# A nanobody against ENY2

The target is the transcription and mRNA export factor ENY2: MSSEEDKRAKRSQIVSTINARLTESGERDQLKELLRARLVECGWKDALTVHCEELIKRKGLEKMTIDDLVKEITPLGRSSVPETVRMELLQRIRKFLATSPQ

The starting binder is a 122-residue nanobody: QVQLVETGGGLVQAGGSLRLSCAASGNIASFNSVGWYRQAPGKQRELVAAIFRRGGITYADSVQGRFTISRDNAKNAVYLQMNSLTPEDTAVYFCNANRITPGYFYRVYDYWGQGTQVTVSS

Folding the sequences together gives this model.
């Protein structure tokens, strides 16, 4: 196994372990709910709704499918999460990992 | 073009209080979130407190119960009241604001102040 393949395998195992810890502890669900609440509180949902309305207006309902809408919105939704929300989540994850060193 | 200006930093003895202010050149109520960050020498910048457009508030664990963030739309400012200060609170404090521009040309903007020094002596 090459040195690069060894590094990839070790990283994948670390990620899998972290994901398992988050899921089994219930922390993943708590992080998802925190994210959802903050996105509502900062007005992200309202802003995406306005954007969806403008997309439909420009392209027209007859030329727009649900799949088209999802493809346009998904990358913008991810890139539009405010830095403050991302930092809050990151700090919560760091705390979780520090209190459960195994 | 938005400018953020922090004031209220300074030197204070442990146990003391300071109130930081973040003033914006635009309407403070138009931001989707306003937050305070701090960076101590040799450490990474950390989120201290934030207030969201619809009124949600979050605090870092290290300041919970001692610091209070508030927004005053009439004075066009966000404040950080810092009580029971300790030397570990010594840092440069930065105001950060986020704005989401809705509509077809959807944009997310981040604005940062230049920072204000807070020094807590023992």
């Amino acid at each position: 196994m090459s040195s690069e393949e060894d590094k990839r395998a070790k990283r994948s195992q670390i990620v899998s372990t972290i994901n398992a810890r988050l899921t089994e502890s219930g922390e993943r669900d708590q992080l998802k709910e925190l994210l959802r609440a903050r996105l509502v509180e900062c007005g992200w949902k309202d802003a995406l709704t306005v954007h969806c309305e403008e997309l439909i207006k420009r392209k027209g309902l007859e030329k727009m499918t649900i799949d088209d809408l999802v493809k346009e919105i998904t990358p913008l939704g991810r890139s539009s999460v405010p830095e403050t929300v991302r930092m809050e989540l990151l700090q919560r994850i760091r705390k979780f990992l520090a209190t459960s060193p195994q | 073009q938005v400018q953020l200006v922090e004031t209220g930093g300074g030197l204070v003895q442990a146990g003391g209080s300071l109130r930081l202010s973040c003033a914006a050149s635009g309407n403070i109520a138009s931001f989707n979130s306003v937050g305070w960050y701090r960076q101590a020498p040799g450490k990474q910048r950390e989120l201290v407190a934030a207030i969201f457009r619809r009124g949600g508030i979050t605090y870092a664990d290290s300041v919970q119960g001692r610091f209070t963030i508030s927004r005053d739309n009439a004075k066009n400012a966000v404040y950080l009241q810092m009580n029971s200060l300790t030397p570990e609170d010594t840092a440069v404090y930065f105001c950060n604001a986020n704005r989401i521009t809705p509509g077809y040309f959807y944009r997310v903007y981040d604005y940062w102040g230049q920072g204000t020094q807070v020094t807590v002596s023992s």

The site is mostly helical. The binder's CDR2 loop lies against target Arg38, Glu41 and Cys42, while CDR3 stretches from target Trp44 to Arg58 and across to Ser80. The binder's framework meets the target helix running from Thr84 to Lys95. Residues are numbered sequentially along each chain, not by an antibody scheme.

All structures here are modelled, and every effect on binding is predicted rather than measured. Each round mutates the working design, the best binder so far.

## The binder's loops against the helices

Binder Tyr104 rests against target Arg58. How does Tyr104→Gly alter predicted recognition of the target?

Recognition worsens greatly, and the mutation is dropped. The model finds no reliable placement for the binder. Glycine removes the ring and loosens the backbone, and either change could unsettle CDR3.

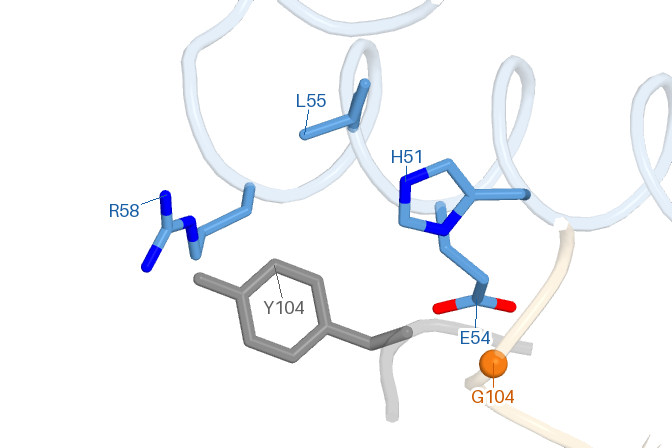
Tyr104→Gly, laid onto the earlier pose near target His51, Glu54 and Arg58, with the old side chain gray, the new one orange and target residues blue. These views use one predicted model apiece and draw its polar contacts as dashes; the text follows the consensus of the predictions, so the two can differ.

Binder Thr58 hydrogen-bonds to target Glu88, and binder Pro102 touches target Ala47 and Val50. Should we expect Thr58→Glu with Pro102→Leu to leave binding intact, or change it?

Expect a large change for the worse, so neither is kept. Again no dependable pose emerges. Repulsion between the new glutamate and target Glu88 is plausible, but the leucine may also contribute.

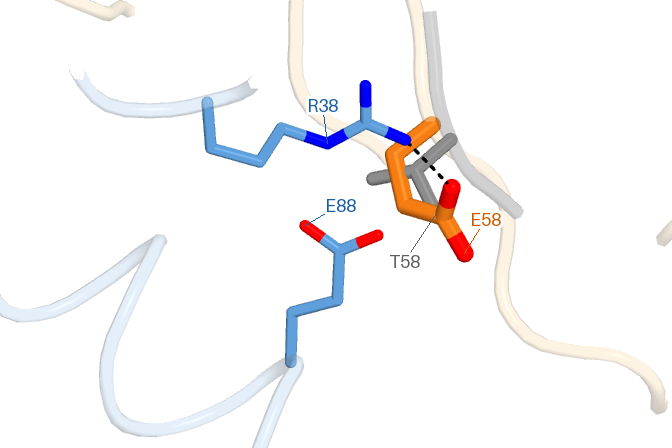
Thr58→Glu beside target Arg38 and Glu88.

Binder Tyr106 sits among target Ala47, Leu48, His51, Leu76 and Ser80, hydrogen-bonding to the serine. True or false: the Tyr106→Phe variant is predicted to bind less tightly than the working design.

False; it is predicted to bind more tightly and becomes the working design. Phenylalanine gives up the hydrogen bond, keeps those neighbours and adds target Trp44. This largely nonpolar pocket probably suits a ring with no hydroxyl to bury.

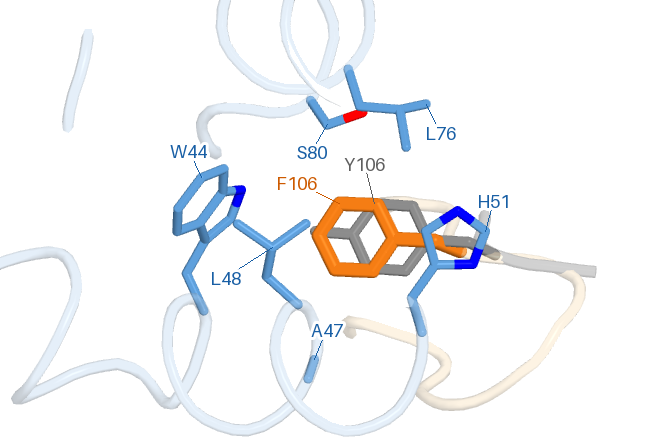
Tyr106→Phe among target Trp44, Ala47, Leu48, His51, Leu76 and Ser80.

## CDR2 and the tip of CDR3

Binder Phe52 lies across target Arg38, Glu41, Cys42 and Thr84. Binder Arg54 pairs its backbone with target Glu41 and forms a salt bridge with target Asp46. What do Phe52→Tyr and Arg54→Ser do to modelled recognition?

Recognition is about unchanged, and the working design stays. Tyrosine keeps the ring's contacts, reaches target Val85 and hydrogen-bonds to target Glu88. Serine loses the salt bridge but retains the backbone pairing, so the essentials seem preserved.

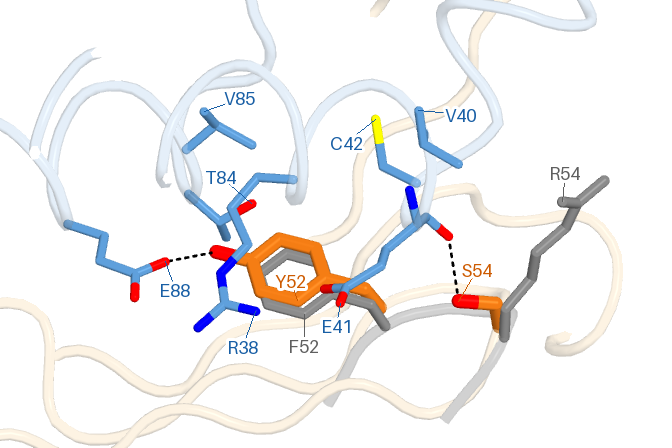
Phe52→Tyr and Arg54→Ser near target Arg38, Glu41, Cys42, Thr84 and Glu88.

Binder Gly56 grazes target Glu41, and the backbone of binder Gly103 hydrogen-bonds to target His51. Should Gly56→Leu with Gly103→Ala shift predicted binding?

They leave it essentially intact and are not adopted. Leucine settles against target Arg38 and Glu41, while alanine makes no lasting contact. The gain and loss may cancel, or both may be minor.

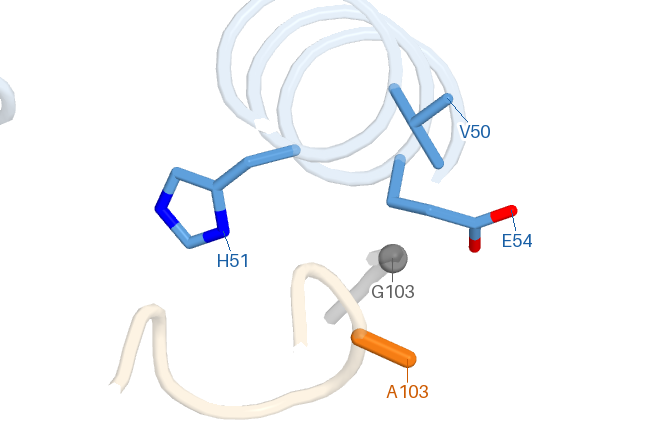
Gly103→Ala near target Val50, His51 and Glu54.

Gly103→Ala, at that same bond to target His51, now comes with Asp110→Ser, where the binder only brushes target Glu83. True or false: this variant is computed to bind less tightly.

False; computed binding is roughly equal, and the working design stands. Alanine loses the bond and just reaches target Glu54, while serine stays marginal. The glycine's hydrogen bond appears dispensable.

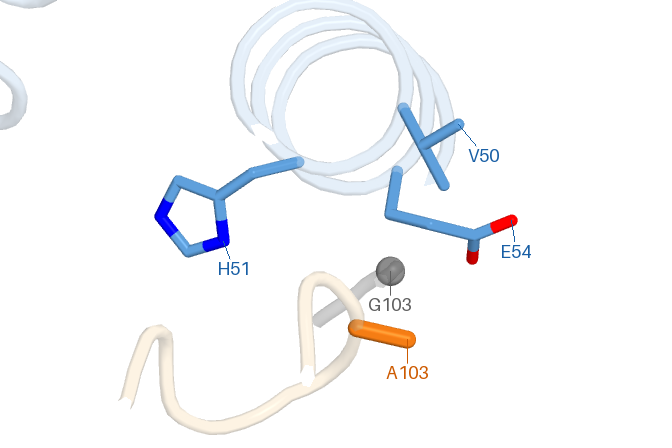
Gly103→Ala with target Val50, His51 and Glu54.

With binder Gly56 skimming target Glu41 and binder Pro102 against target Ala47 and Val50, how do Gly56→Ser and Pro102→Ala affect predicted recognition?

Recognition improves, and both join the working design. Serine hydrogen-bonds to target Glu41, and alanine keeps proline's contacts. An added polar contact or a less constrained CDR3 could be responsible, but neither mutation is tested alone.

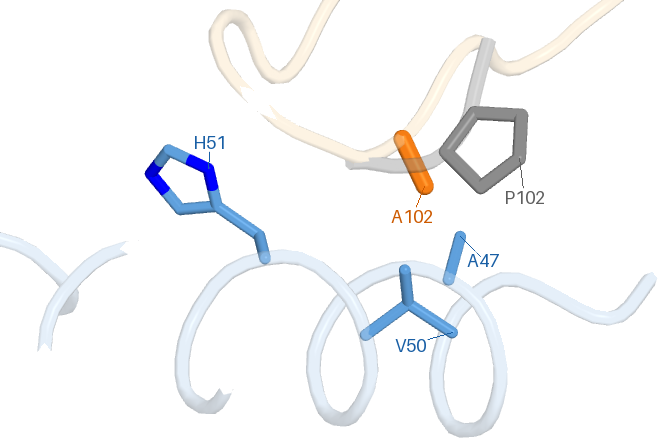
Pro102→Ala beside target Ala47, Val50 and His51.

## Around target Glu41 and Ser80

Binder Arg54 now touches target Val40 as well as Glu41, and still bridges to target Asp46. Should we expect Arg54→Ser alone to change binding?

Expect it to stay about the same; arginine remains. Serine loses the salt bridge and the valine contact but preserves the backbone bond to target Glu41. The charge pair probably adds little, as is common at protein surfaces.

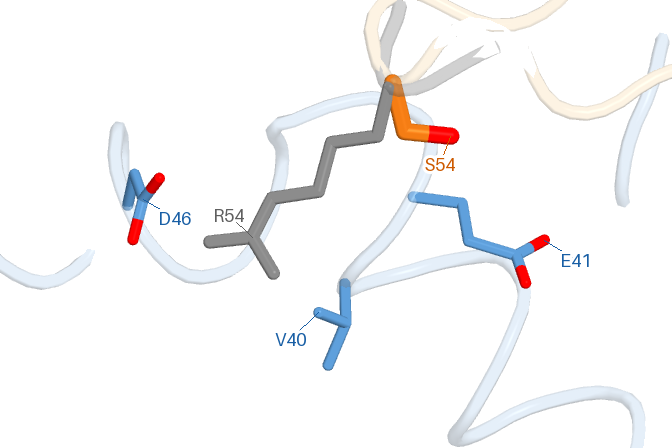
Arg54→Ser near target Val40, Glu41 and Asp46.

Arg54→Phe puts a ring in place of that same partner of target Val40, Glu41 and Asp46. True or false: modelled binding weakens.

False; modelled binding is comparable, and the mutation is set aside. The backbone bond survives and the ring reaches target Gly43. This position seems to accept very different side chains.

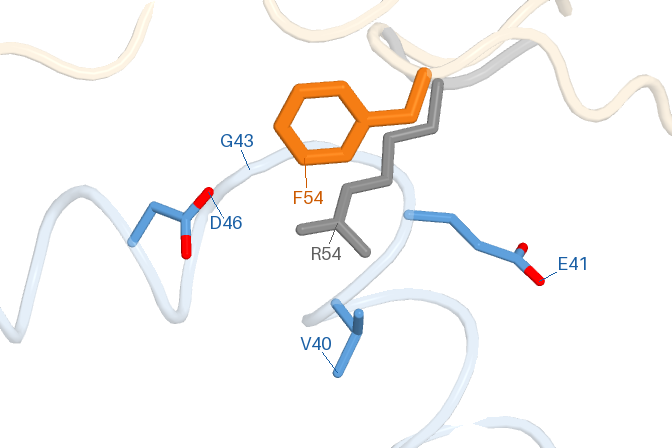
Arg54→Phe near target Val40, Glu41, Gly43 and Asp46.

Binder Ile57 scarcely meets target Arg38. How does Ile57→Gln alter predicted recognition?

It makes no real difference and is not kept. Glutamine is just as remote, so its polar group probably has nothing to engage.

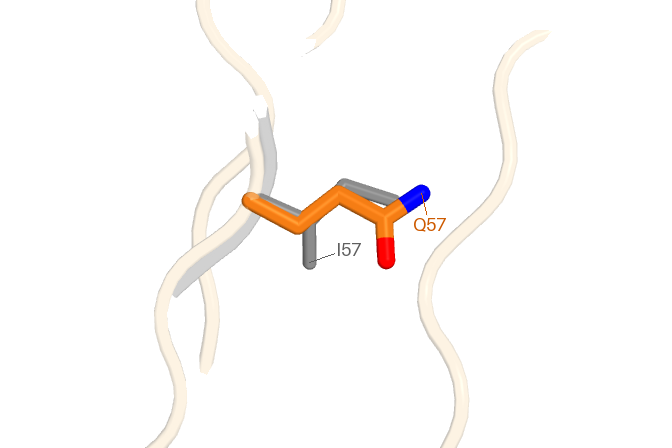
Ile57→Gln, with no target residue close enough to draw.

Binder Val108 nestles against target Ser80 and Pro82. Is Val108→Thr expected to preserve binding or change it?

Expected binding holds roughly steady, and valine stays. Threonine keeps the serine contact and loses the proline, which binder Ile100 now touches. Its similar branched shape may explain the tolerance.

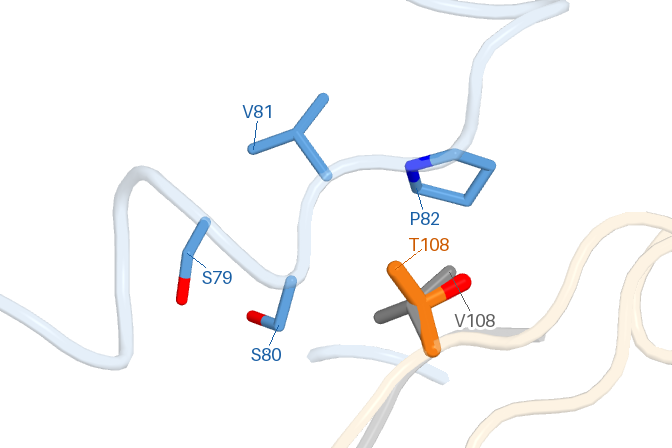
Val108→Thr beside target Ser79, Ser80, Val81 and Pro82.

Binder Phe52 spans target Arg38, Glu41, Cys42 and Thr84. True or false: Phe52→Gly lowers predicted affinity.

True; the predicted loss is large, and the mutation is discarded. Glycine holds no stable contact, and binder Arg53 loses its backbone bond to target Glu41. The ring likely both fills the space between two target helices and positions CDR2.

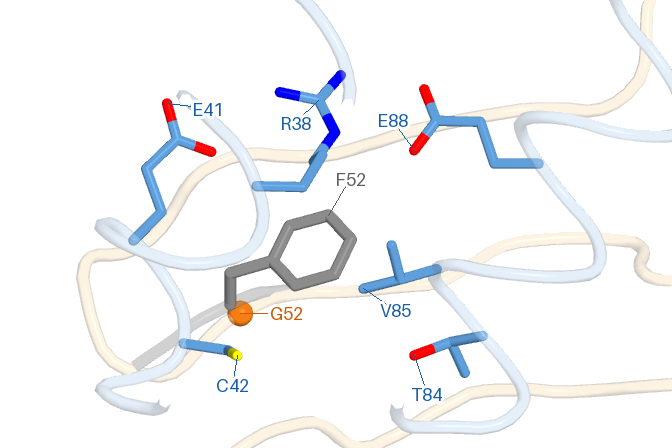
Phe52→Gly among target Arg38, Glu41, Cys42 and Thr84.

Binder Arg54 contacts target Val40, Glu41 and Asp46, and binder Val108 contacts target Ser80 and Pro82. How do Arg54→Tyr and Val108→Ala together alter modelled recognition?

Recognition improves, and both are carried forward. Tyrosine keeps the backbone pairing, lies against target Gly43 and hydrogen-bonds to target Asp46. Alanine touches target Ser80, Val81 and Pro82 and gains a backbone bond to target Ser79, perhaps because its smaller size lets CDR3 approach. The credit cannot be divided between them.

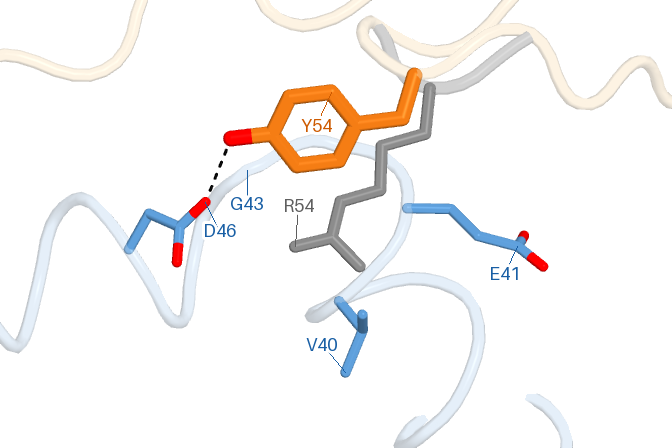
Arg54→Tyr beside target Val40, Glu41, Gly43 and Asp46.

## Along the Cys42 and Ala47 patches

Binder Arg53 leans on target Cys42 and pairs its backbone with target Glu41. Binder Ile100 fits against target Trp44, Ala47 and Pro82. Should we expect Arg53→Ser with Ile100→Arg to leave binding intact?

No, expect it to weaken; both are dropped. Serine keeps the backbone pairing but loses the cysteine, and the new arginine retains only target Ala47. A charge probably suits this nonpolar patch poorly, though either mutation could be responsible.

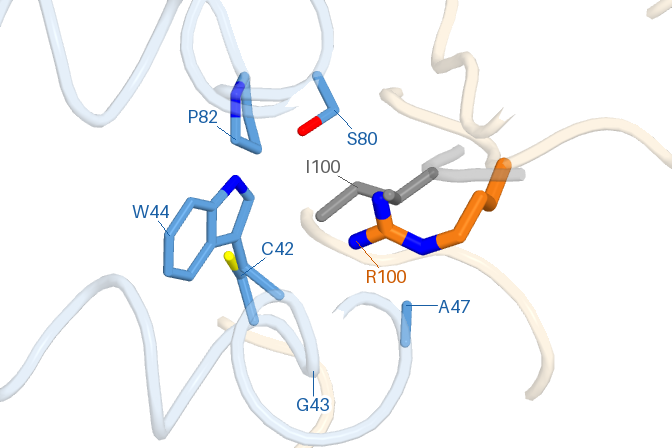
Ile100→Arg near target Trp44, Ala47 and Pro82.

Binder Ser56 now simply rests against target Glu41. True or false: the Ser56→Asp variant is predicted to bind less tightly.

False; predicted binding is about level, and serine stays. Aspartate forms a salt bridge with target Arg38 but also sits near the negative target Glu41. Attraction and repulsion may offset each other.

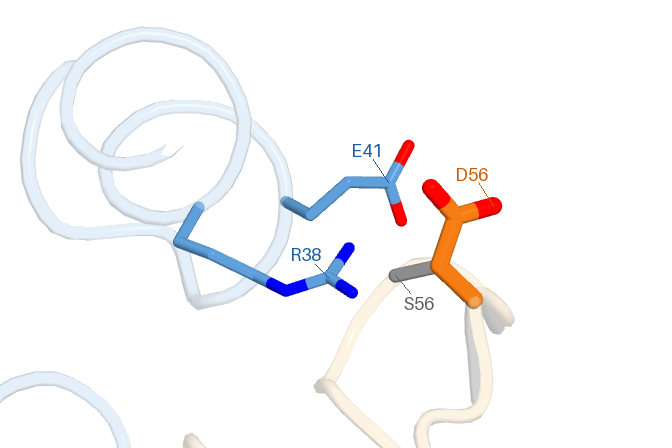
Ser56→Asp with target Arg38 and Glu41.

Binder Ile57 is barely within reach of target Arg38, while binder Thr58 hydrogen-bonds to target Glu88. What do Ile57→Leu and Thr58→Val do to computed recognition?

Recognition hardly moves, and neither is retained. Leucine remains peripheral, and valine touches the glutamate without a hydrogen bond. A compact, uncharged side chain may be enough at binder position 58.

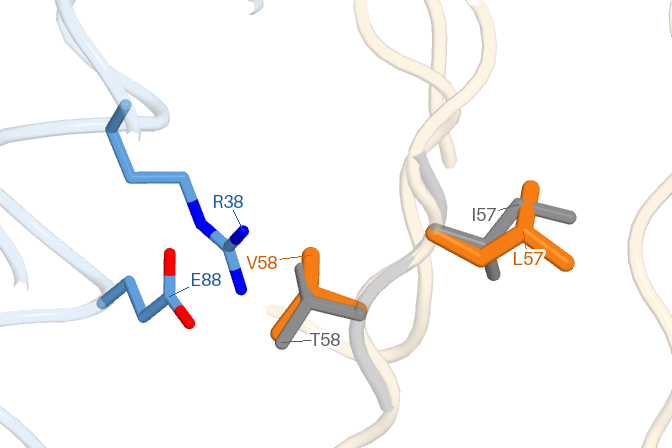
Thr58→Val and Ile57→Leu near target Arg38 and Glu88.

Binder Ala102 touches target Ala47 and Val50 and has a backbone bond to target His51. Should Ala102→Tyr change predicted binding?

It leaves binding much as it is, so alanine stays. Tyrosine lies against all three but loses the backbone bond. There appears to be room for bulk here, without a net benefit.

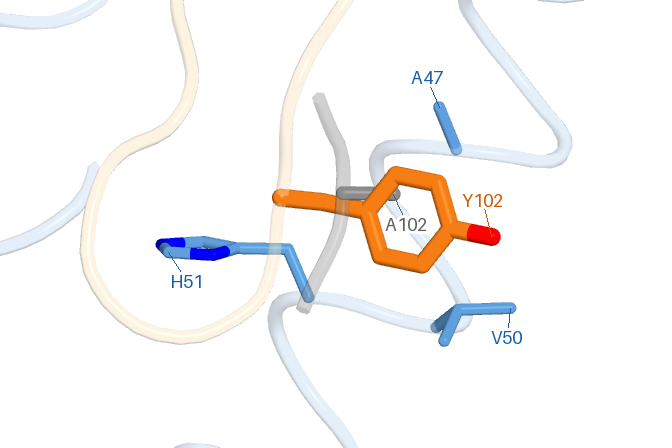
Ala102→Tyr beside target Ala47, Val50 and His51.

Binder Ser33 just brushes target Pro82 and Thr84, and binder Phe52 covers target Arg38, Glu41, Cys42 and Thr84. True or false: Ser33→Ala with Phe52→Gln weakens modelled binding.

True; modelled binding is weaker, and the working design stands. Alanine meets target Thr84, but glutamine loses it, and binder Tyr37 and Asn96 lose hydrogen bonds to it. Removing the ring is the likelier cause, given the glycine result, although the alanine may share the blame.

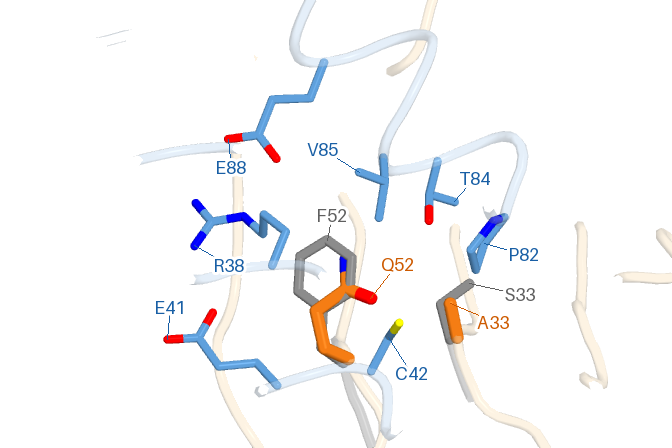
Phe52→Gln and Ser33→Ala near target Arg38, Glu41, Cys42, Pro82 and Thr84.

## The whole interface

The best design carries Arg54→Tyr, Gly56→Ser, Pro102→Ala, Tyr106→Phe and Val108→Ala. It is predicted to bind far better than the starting nanobody, though its modelled interface is only moderately certain.

Its sequence is: QVQLVETGGGLVQAGGSLRLSCAASGNIASFNSVGWYRQAPGKQRELVAAIFRYGSITYADSVQGRFTISRDNAKNAVYLQMNSLTPEDTAVYFCNANRITAGYFFRAYDYWGQGTQVTVSS

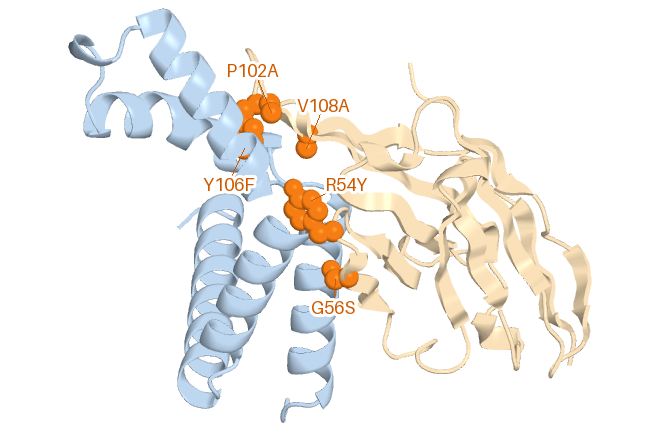
The final complex, with the target pale blue, the binder pale orange and side chains that differ from the start as orange spheres.

What does ENY2 want from a binder? The predictions favor aromatic rings at three binder positions: 52 between target Cys42 and Thr84, 104 against target Arg58, and 106 in the pocket lined by target Trp44, Leu48 and Leu76, where phenylalanine beats tyrosine. With less certainty, because the mutations come in pairs, they favor nonpolar Ile100, Tyr54 beside target Asp46, and small side chains at binder positions 56, 102 and 108.

Backbone pairing with target Glu41 recurs in the favored designs, as do the untested framework contacts from binder Tyr37, Leu47 and Asp61. Binder position 57 is permissive, and salt bridges from positions 54 and 56 bring no clear predicted gain. Above all, the predictions argue against stripping the rings from binder positions 52 and 104. More tentatively, they discourage an acid facing target Glu88 or a charge against target Trp44 and Pro82.